# Reshaping a nanobody against a Legionella iron-trafficking protein

The surface this nanobody covers centres on a helix running from tryptophan through leucine, threonine and isoleucine. Around it lie a proline-bearing loop, a loop exposing leucine and isoleucine, and parts of neighbouring helices. The target is the probable Fe(2+)-trafficking protein of *Legionella pneumophila*. All structures and binding outcomes here are computed, not measured.

Target sequence: MSRTVFCCKLKQEAEGLEKQPFPGELGKKVFNEVSKQAWNMWLSHQTMLINEYRLNLIEARAREFLKEEMQKYFFGEGSEKPSGYKEIK

Starting nanobody: EVQLVESGGGLVQPGGSLTLSCAASGSTSDINIMAWYRQAPGKKRELVAGINIQGNPFYMDSVKGRFTISRDNAKNSVYLQMNSLRAEDTAVYYCTAMTSSFGFSPKGLYWGQGTLVTVSS

Structure prediction before any mutation:
Amino acid sequence: MSRTVFCCKLKQEAEGLEKQPFPGELGKKVFNEVSKQAWNMWLSHQTMLINEYRLNLIEARAREFLKEEMQKYFFGEGSEKPSGYKEIK
Amino acid sequence: EVQLVESGGGLVQPGGSLTLSCAASGSTSDINIMAWYRQAPGKKRELVAGINIQGNPFYMDSVKGRFTISRDNAKNSVYLQMNSLRAEDTAVYYCTAMTSSFGFSPKGLYWGQGTLVTVSS
Repeated sequence: MSRTVFCCKLKQEAEGLEKQPFPGELGKKVFNEVSKQAWNMWLSHQTMLINEYRLNLIEARAREFLKEEMQKYFFGEGSEKPSGYKEIK
Repeated sequence: EVQLVESGGGLVQPGGSLTLSCAASGSTSDINIMAWYRQAPGKKRELVAGINIQGNPFYMDSVKGRFTISRDNAKNSVYLQMNSLRAEDTAVYYCTAMTSSFGFSPKGLYWGQGTLVTVSS
């Protein structure tokens, strides 16, 4: 039986991720509050953002943008890491 | 650790086609995005196309409609079908793999050694 979480995105109990998706406190929060289904919805959304903004993923700016968009996607604005674009280049 | 091996590069005439392949080995379970970058002589390395674990692709504008990226998750492999090739597509093409940690830690980005594609008469 897979683990179950109360998914903050789906607003219901759902199958959780098998492991923490990335290190740190944000990774723990996602592991505890985001279902496998919602995570997969985010991965699809992430690709749309890459296409729409023509993001170059090896640039730190693009990665910071996606990190911020992920936090909005699951938790809304006002998370502990609210800052937008810190560096453009 | 992830190792990436590209193949399929070569010399092709304008208007021709070529298929690039990249196989990942090692610790592949966390790979989210596999992508192709290219670098032409005297130019910066640029993203060509990528595809996530769910099969959702993304492309740079200049290759849209001509290149198709695909992924075989069982083989941990990604393919780039390049059609209607032009001289400006000449470059070394690099396979990359990006884990779900990429962007959240200094690790999670891996590169292949590159495969040369030359488009000339």

Numbering is sequential along each chain, with no antibody scheme. Each mutant puts swaps into the incumbent, the best nanobody so far, and they carry forward only if it takes over.

## Q54L

Binder Q54, in CDR2, rests against target N40 and hydrogen-bonds to its backbone. Versus the starting design, Q54L is predicted to bind far better and becomes the incumbent. Leucine gives up the bond but touches both N40 and L43, suggesting that nonpolar cover is worth more here.

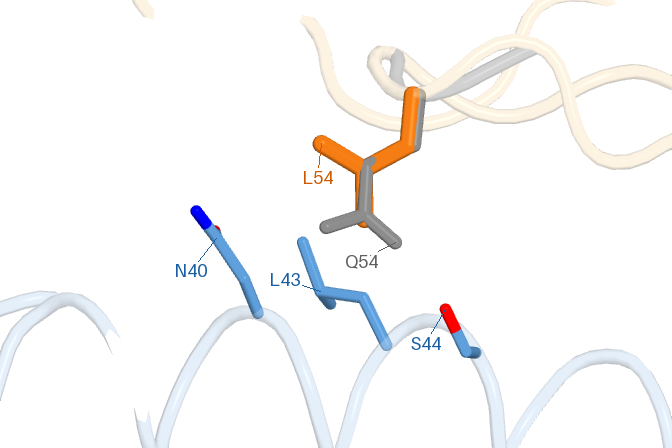
Q54L beside target N40, L43 and S44, with the old side chain gray, the new one orange and target residues blue. Throughout, dashed lines are the polar contacts of just the one model drawn; some don't hold up in repeat predictions, and the text doesn't count them.

## N32E + P57N

Binder N32 (CDR1) grazes target L43 and Q46, while P57 (CDR2) skims target T47 and N51. These swaps improve predicted affinity, and both stay. E32 hydrogen-bonds to target W39, and N57's backbone to target N51. Either could explain the gain.

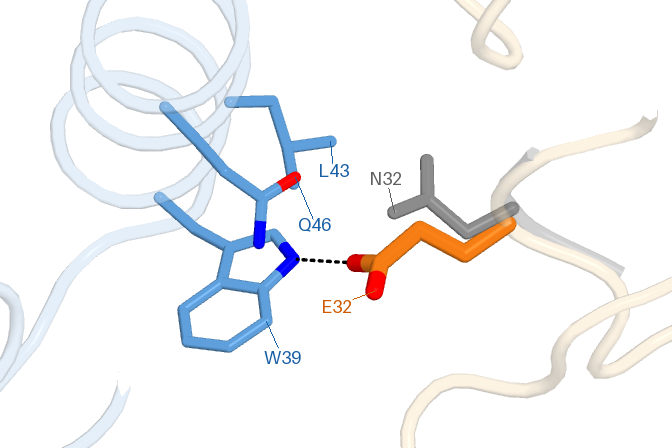
N32E with target W39, L43 and Q46.

## E32I + S100P + G103L + L109I

Binder E32 bonds to target W39. In CDR3, S100 bonds to target P21's backbone, G103 brushes target R63, and L109 leans on target I58. This mutant's estimated affinity is higher than the incumbent's, so it takes over.

I32 now meets target L43, P100 sits against target P21 and W39, and L103 reaches target L66 and M70, while I109 retains its partner. Added hydrophobic contact plausibly outweighs the lost hydrogen bonds, though no swap can be credited alone.

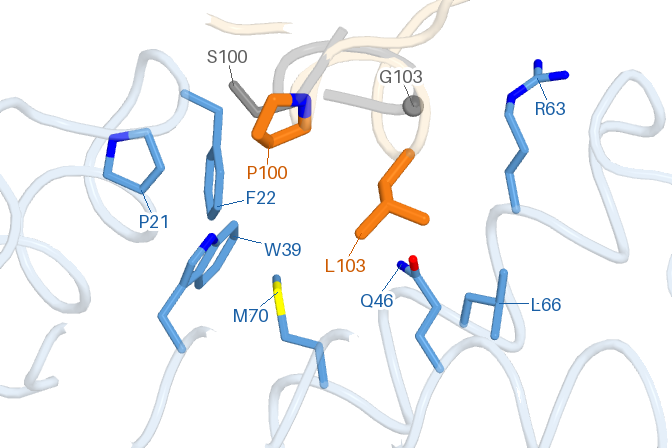
S100P + G103L amid target P21, W39, L66 and M70.

## F102K + P106T

In CDR3, F102 lies against target L57 and R63, and P106 grazes R63. Versus the incumbent, this mutant is predicted to bind far worse. K102 loses L57 and, like T106, hardly reaches R63. Replacing an aromatic ring with a positive charge near arginine is the likely problem.

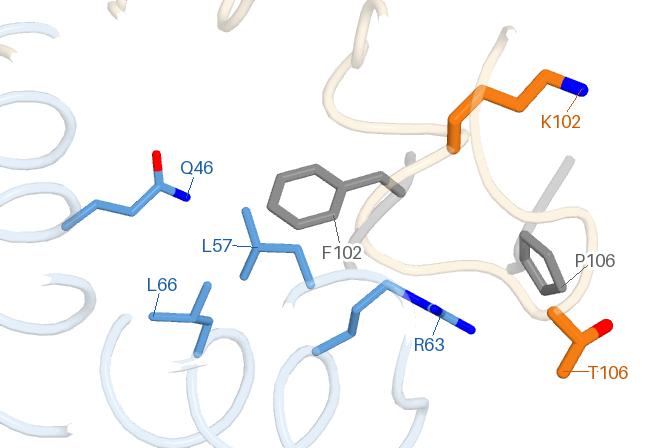
F102K + P106T near target L57 and R63.

## P100W + L103Y

Binder P100 covers target P21 and W39, and L103 covers target L66 and M70. The swaps compromise modelled affinity. Yet W100 adds target L17 and F22, and Y103 hydrogen-bonds to target W42 and Q46. These richer contacts don't explain the decline.

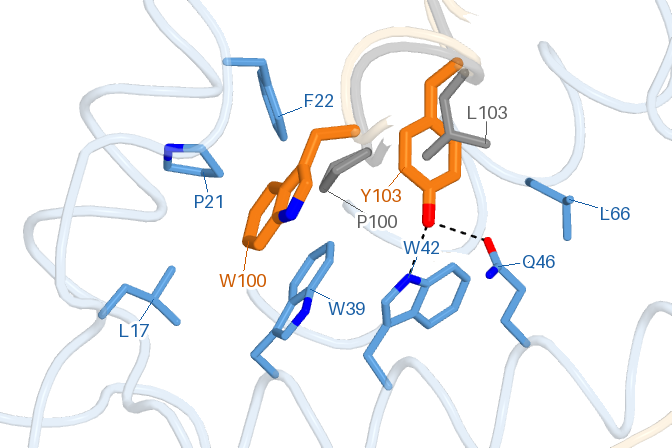
P100W + L103Y among target L17, F22, W42 and Q46.

## I32F + I109L

Binder I32 touches target L43, and I109 touches target I58. Affinity is estimated to be much lower than the incumbent's. F32 keeps L43 and adds target Q46, while L109 nearly loses I58. Both replacements are hydrophobic, so shape probably matters.

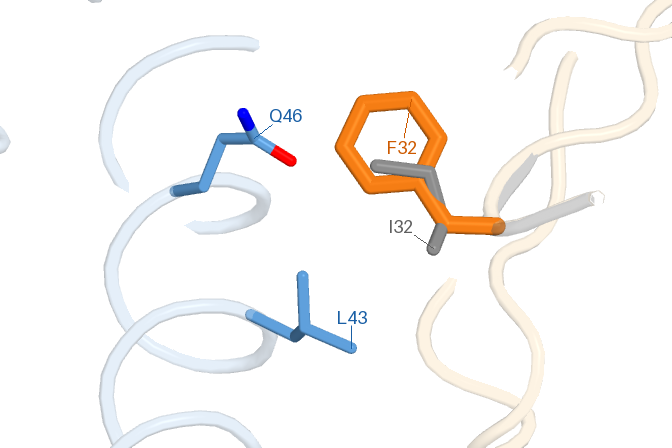
I32F beside target L43 and Q46.

## L54G

Binder L54 rests on target N40. Versus the incumbent, L54G is predicted to bind worse. Glycine makes no lasting contact, which suggests that leucine's bulk earns its place, although added loop flexibility could also hurt.

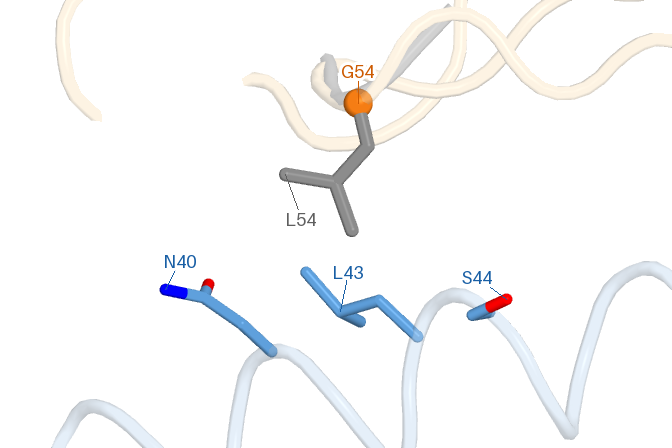
L54G with target N40, L43 and S44.

## S29D + L54K + N56S + P106T

Binder S29 (CDR1) and P106 skim target K19 and R63 respectively. L54 meets target N40, and binder N56 (CDR2) bonds to target S44 and touches T47. Together, the swaps reduce computed affinity. D29 has no stable partner, K54 still reaches N40, and S56 loses S44. That missing bond, or charge replacing leucine, may be responsible.

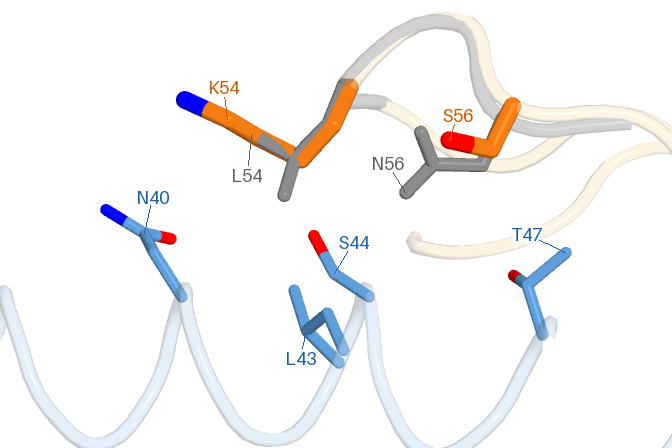
L54K + N56S along target N40, L43, S44 and T47.

## I33Y + P100Y + F104D + P106W

Binder I33 (CDR1) brushes target Q46 and L57, and P106 brushes target R63. P100 covers target P21 and W39, while F104 (CDR3) nestles among target F22, L26 and K67. Estimated affinity falls far below the incumbent's. No reliable bound arrangement emerges, so the new contacts are unknown. Aspartate in a greasy site and crowding by large rings are both suspects.

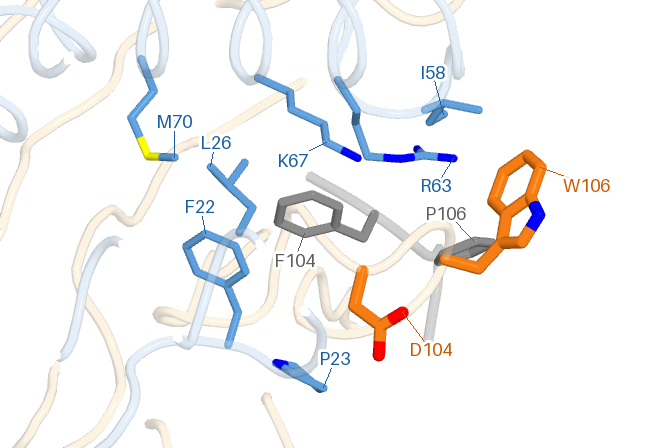
F104D + P106W with target F22, L26, R63 and K67.

## Y59E + F102S

Binder Y59 (CDR2) grazes target N51, and F102 presses on target L57 and R63. This pair is predicted to bind far worse than the incumbent. E59 stays peripheral, while S102 keeps a backbone bond to R63 but loses the ring's packing. As with lysine, the missing ring seems costly.

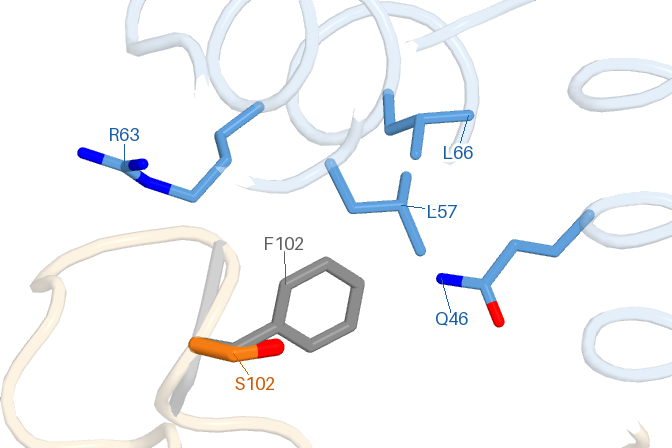
F102S near target L57 and R63.

## N52Q + L54N + F58I + P106Y

In CDR2, N52 hydrogen-bonds to target T47 and L43's backbone, L54 meets target N40, and F58 meets target I50. Binder P106 skims target R63. The swaps sharply weaken predicted affinity. Q52 keeps only T47, N54 bonds to target S44 as binder N56 lets go, binder I58 retains I50, and Y106 drifts free. CDR2's polar network appears to need exact geometry.

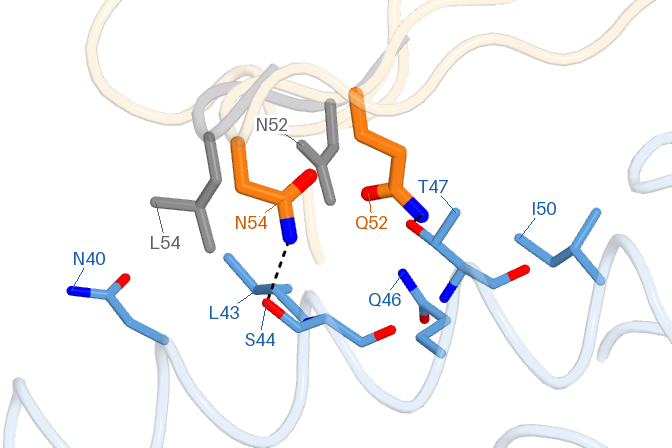
N52Q + L54N facing target N40, L43, S44 and T47.

## I32D + L54N + N57A + S105D

Binder I32, L54 and N57 contact target L43, N40 and N51 respectively, while S105 (CDR3) has no regular partner. Estimated affinity is far lower than the incumbent's. A57 preserves the backbone bond and D105 stays unengaged, but D32 puts charge against L43 and N54 makes only glancing contact. Lost nonpolar cover is a plausible cause.

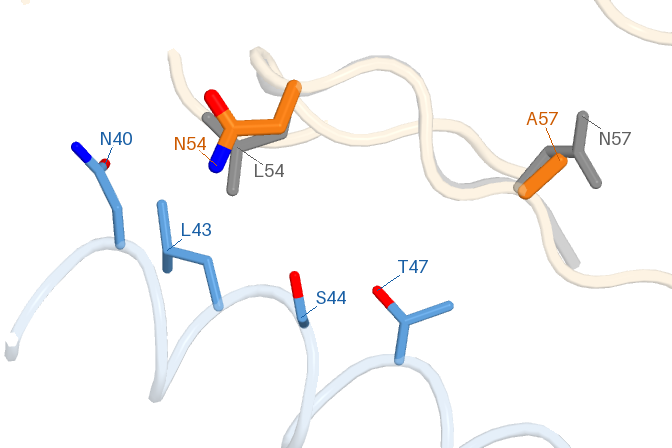
L54N + N57A with target N40, L43, S44 and T47.

## S29G + N57R

Binder S29 brushes target K19, and N57's backbone bonds to target N51. This mutant is predicted to bind about as well as the incumbent, which stays. G29 loses a marginal contact and R57 keeps the bond, presumably because it needs no particular side chain.

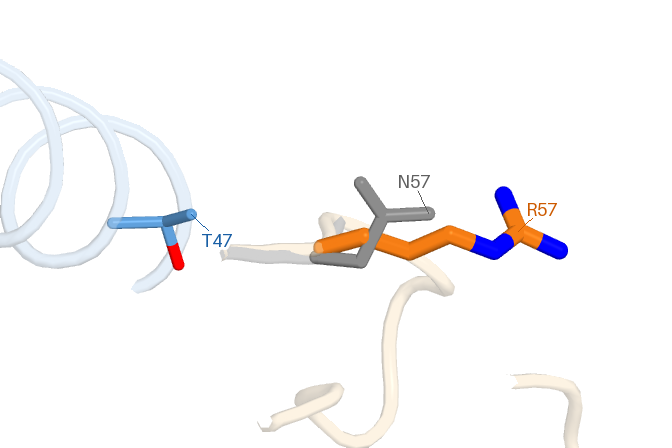
N57R beside target T47.

## M98R + S101G

In CDR3, M98 lies on target L57, and S101 skims target P21, F22 and P23. The swaps severely compromise modelled affinity. R98 still touches L57 and G101 remains marginal, but binder Y37 loses its bond to target N56, and I109 leaves target I58. Arginine may unsettle this hydrophobic corner, or glycine may loosen the loop.

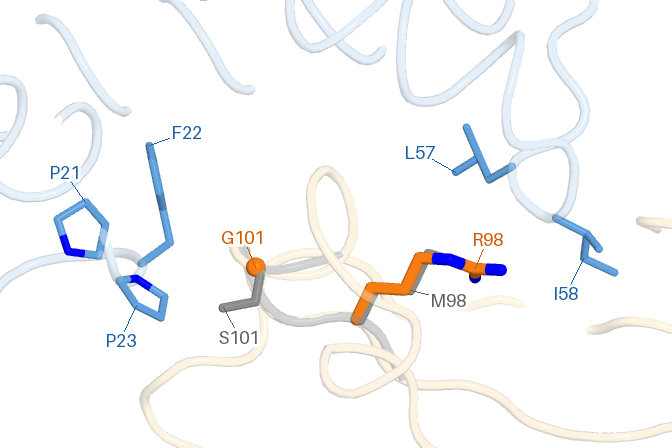
M98R + S101G with target P21, F22, P23, L57 and I58.

## N52R + F58Y + P100L + L103D

Binder N52 bonds to target L43 and T47, and F58 touches target I50. P100 covers target P21 and W39, and L103 covers target L66 and M70. Affinity is estimated to be far below the incumbent's. The modelled complex is too uncertain to interpret, though a long arginine in a snug polar site or aspartate on a nonpolar patch could each hurt.

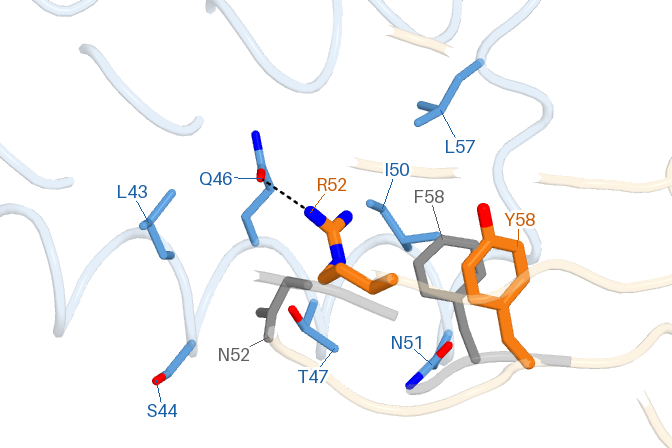
N52R + F58Y near target L43, T47 and I50.

## N52I + N56S

Binder N52 bonds to target L43 and T47, and binder N56 to target S44. Versus the incumbent, the pair is predicted to bind much worse. I52 rests on T47 and S56 merely grazes it. The hydrogen bonds vanish, and hydrophobic contact apparently cannot replace them.

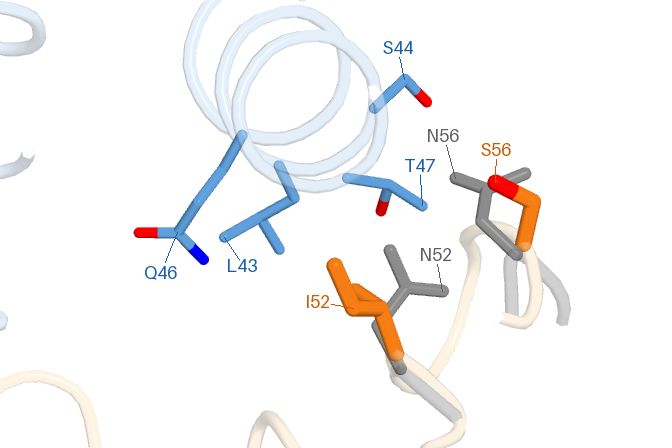
N52I + N56S against target L43, S44 and T47.

## N56T + S101Q + L103N + P106L

Binder N56 bonds to target S44, and L103 covers target L66 and M70. S101 skims the target's P21 loop, and P106 its R63. The swaps greatly reduce computed affinity. Q101 settles against target P23 and L106 against R63, but T56 loses S44 and N103 scarcely engages. Those losses probably dominate.

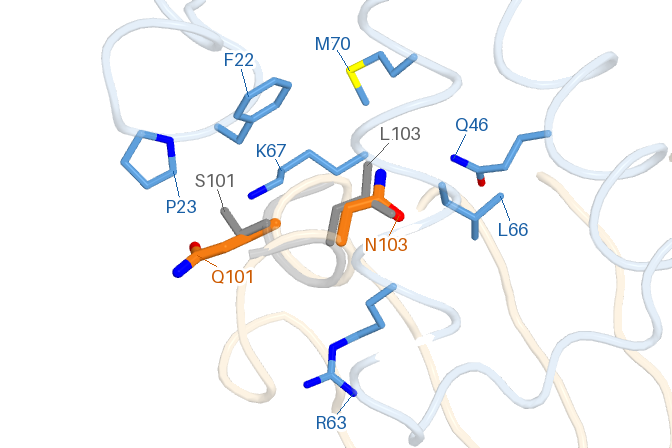
S101Q + L103N with target P23, L66 and M70.

## S101N

Binder S101 lightly touches target P21, F22 and P23. The mutant's estimated affinity is close to the incumbent's, and serine stays. N101 rests against P23, a contact that seems to add little.

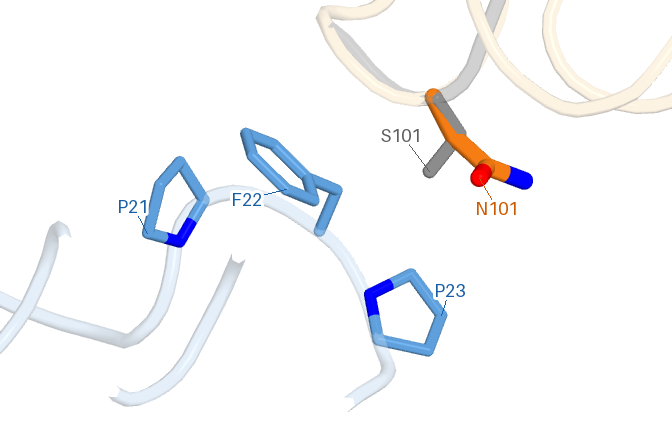
S101N beside target P21, F22 and P23.

## Q54L + P57N + N32I + S100P + G103L + L109I

The best design overall carries these swaps relative to the start. It is predicted to bind far better, with a confidently modelled interface.

Final nanobody: EVQLVESGGGLVQPGGSLTLSCAASGSTSDIIIMAWYRQAPGKKRELVAGINILGNNFYMDSVKGRFTISRDNAKNSVYLQMNSLRAEDTAVYYCTAMTPSFLFSPKGIYWGQGTLVTVSS

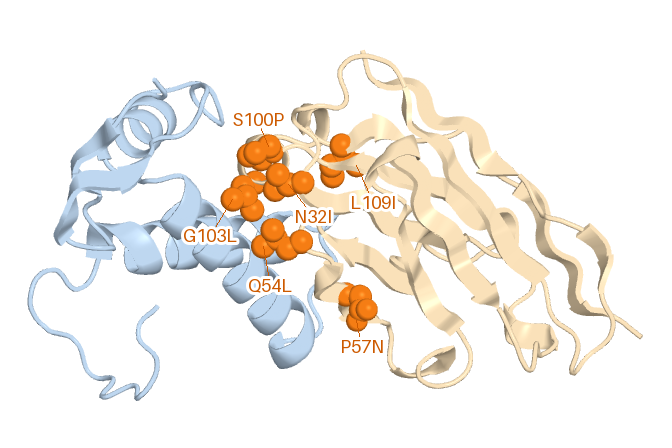
The final complex, with the target pale blue, the binder pale orange and side chains that differ from the start as orange spheres.

## What this target wants

Along the target's central helix, the predictions favor precise hydrogen bonds bordered by nonpolar side chains. Binder N52 and N56 supply the bonds to target L43, S44 and T47, with binder I32, I53, L54 and F58 packed around them. Leucine at 54 has the cleanest support, since most other preferences come from combined swaps.

In CDR3, they favor fitted hydrophobic residues: M98 and F102 at target L57, P100 at target P21 and W39, L103 at target L66 and M70, and F104 at target F22 and L26. Binder I109 joins framework Y37 and W111 around target I58. Binder D30 and D61 form salt bridges to target K19 and R54, though neither is varied.

Binder positions 29, 57 and 101 tolerate some change. The predictions disfavor mutants that put charge on the hydrophobic patches, remove the ring at 102 or replace the asparagines at 52 and 56. Larger aromatics at 32, 100 and 103 also appear only in mutants predicted to bind worse, even when they touch more of the target.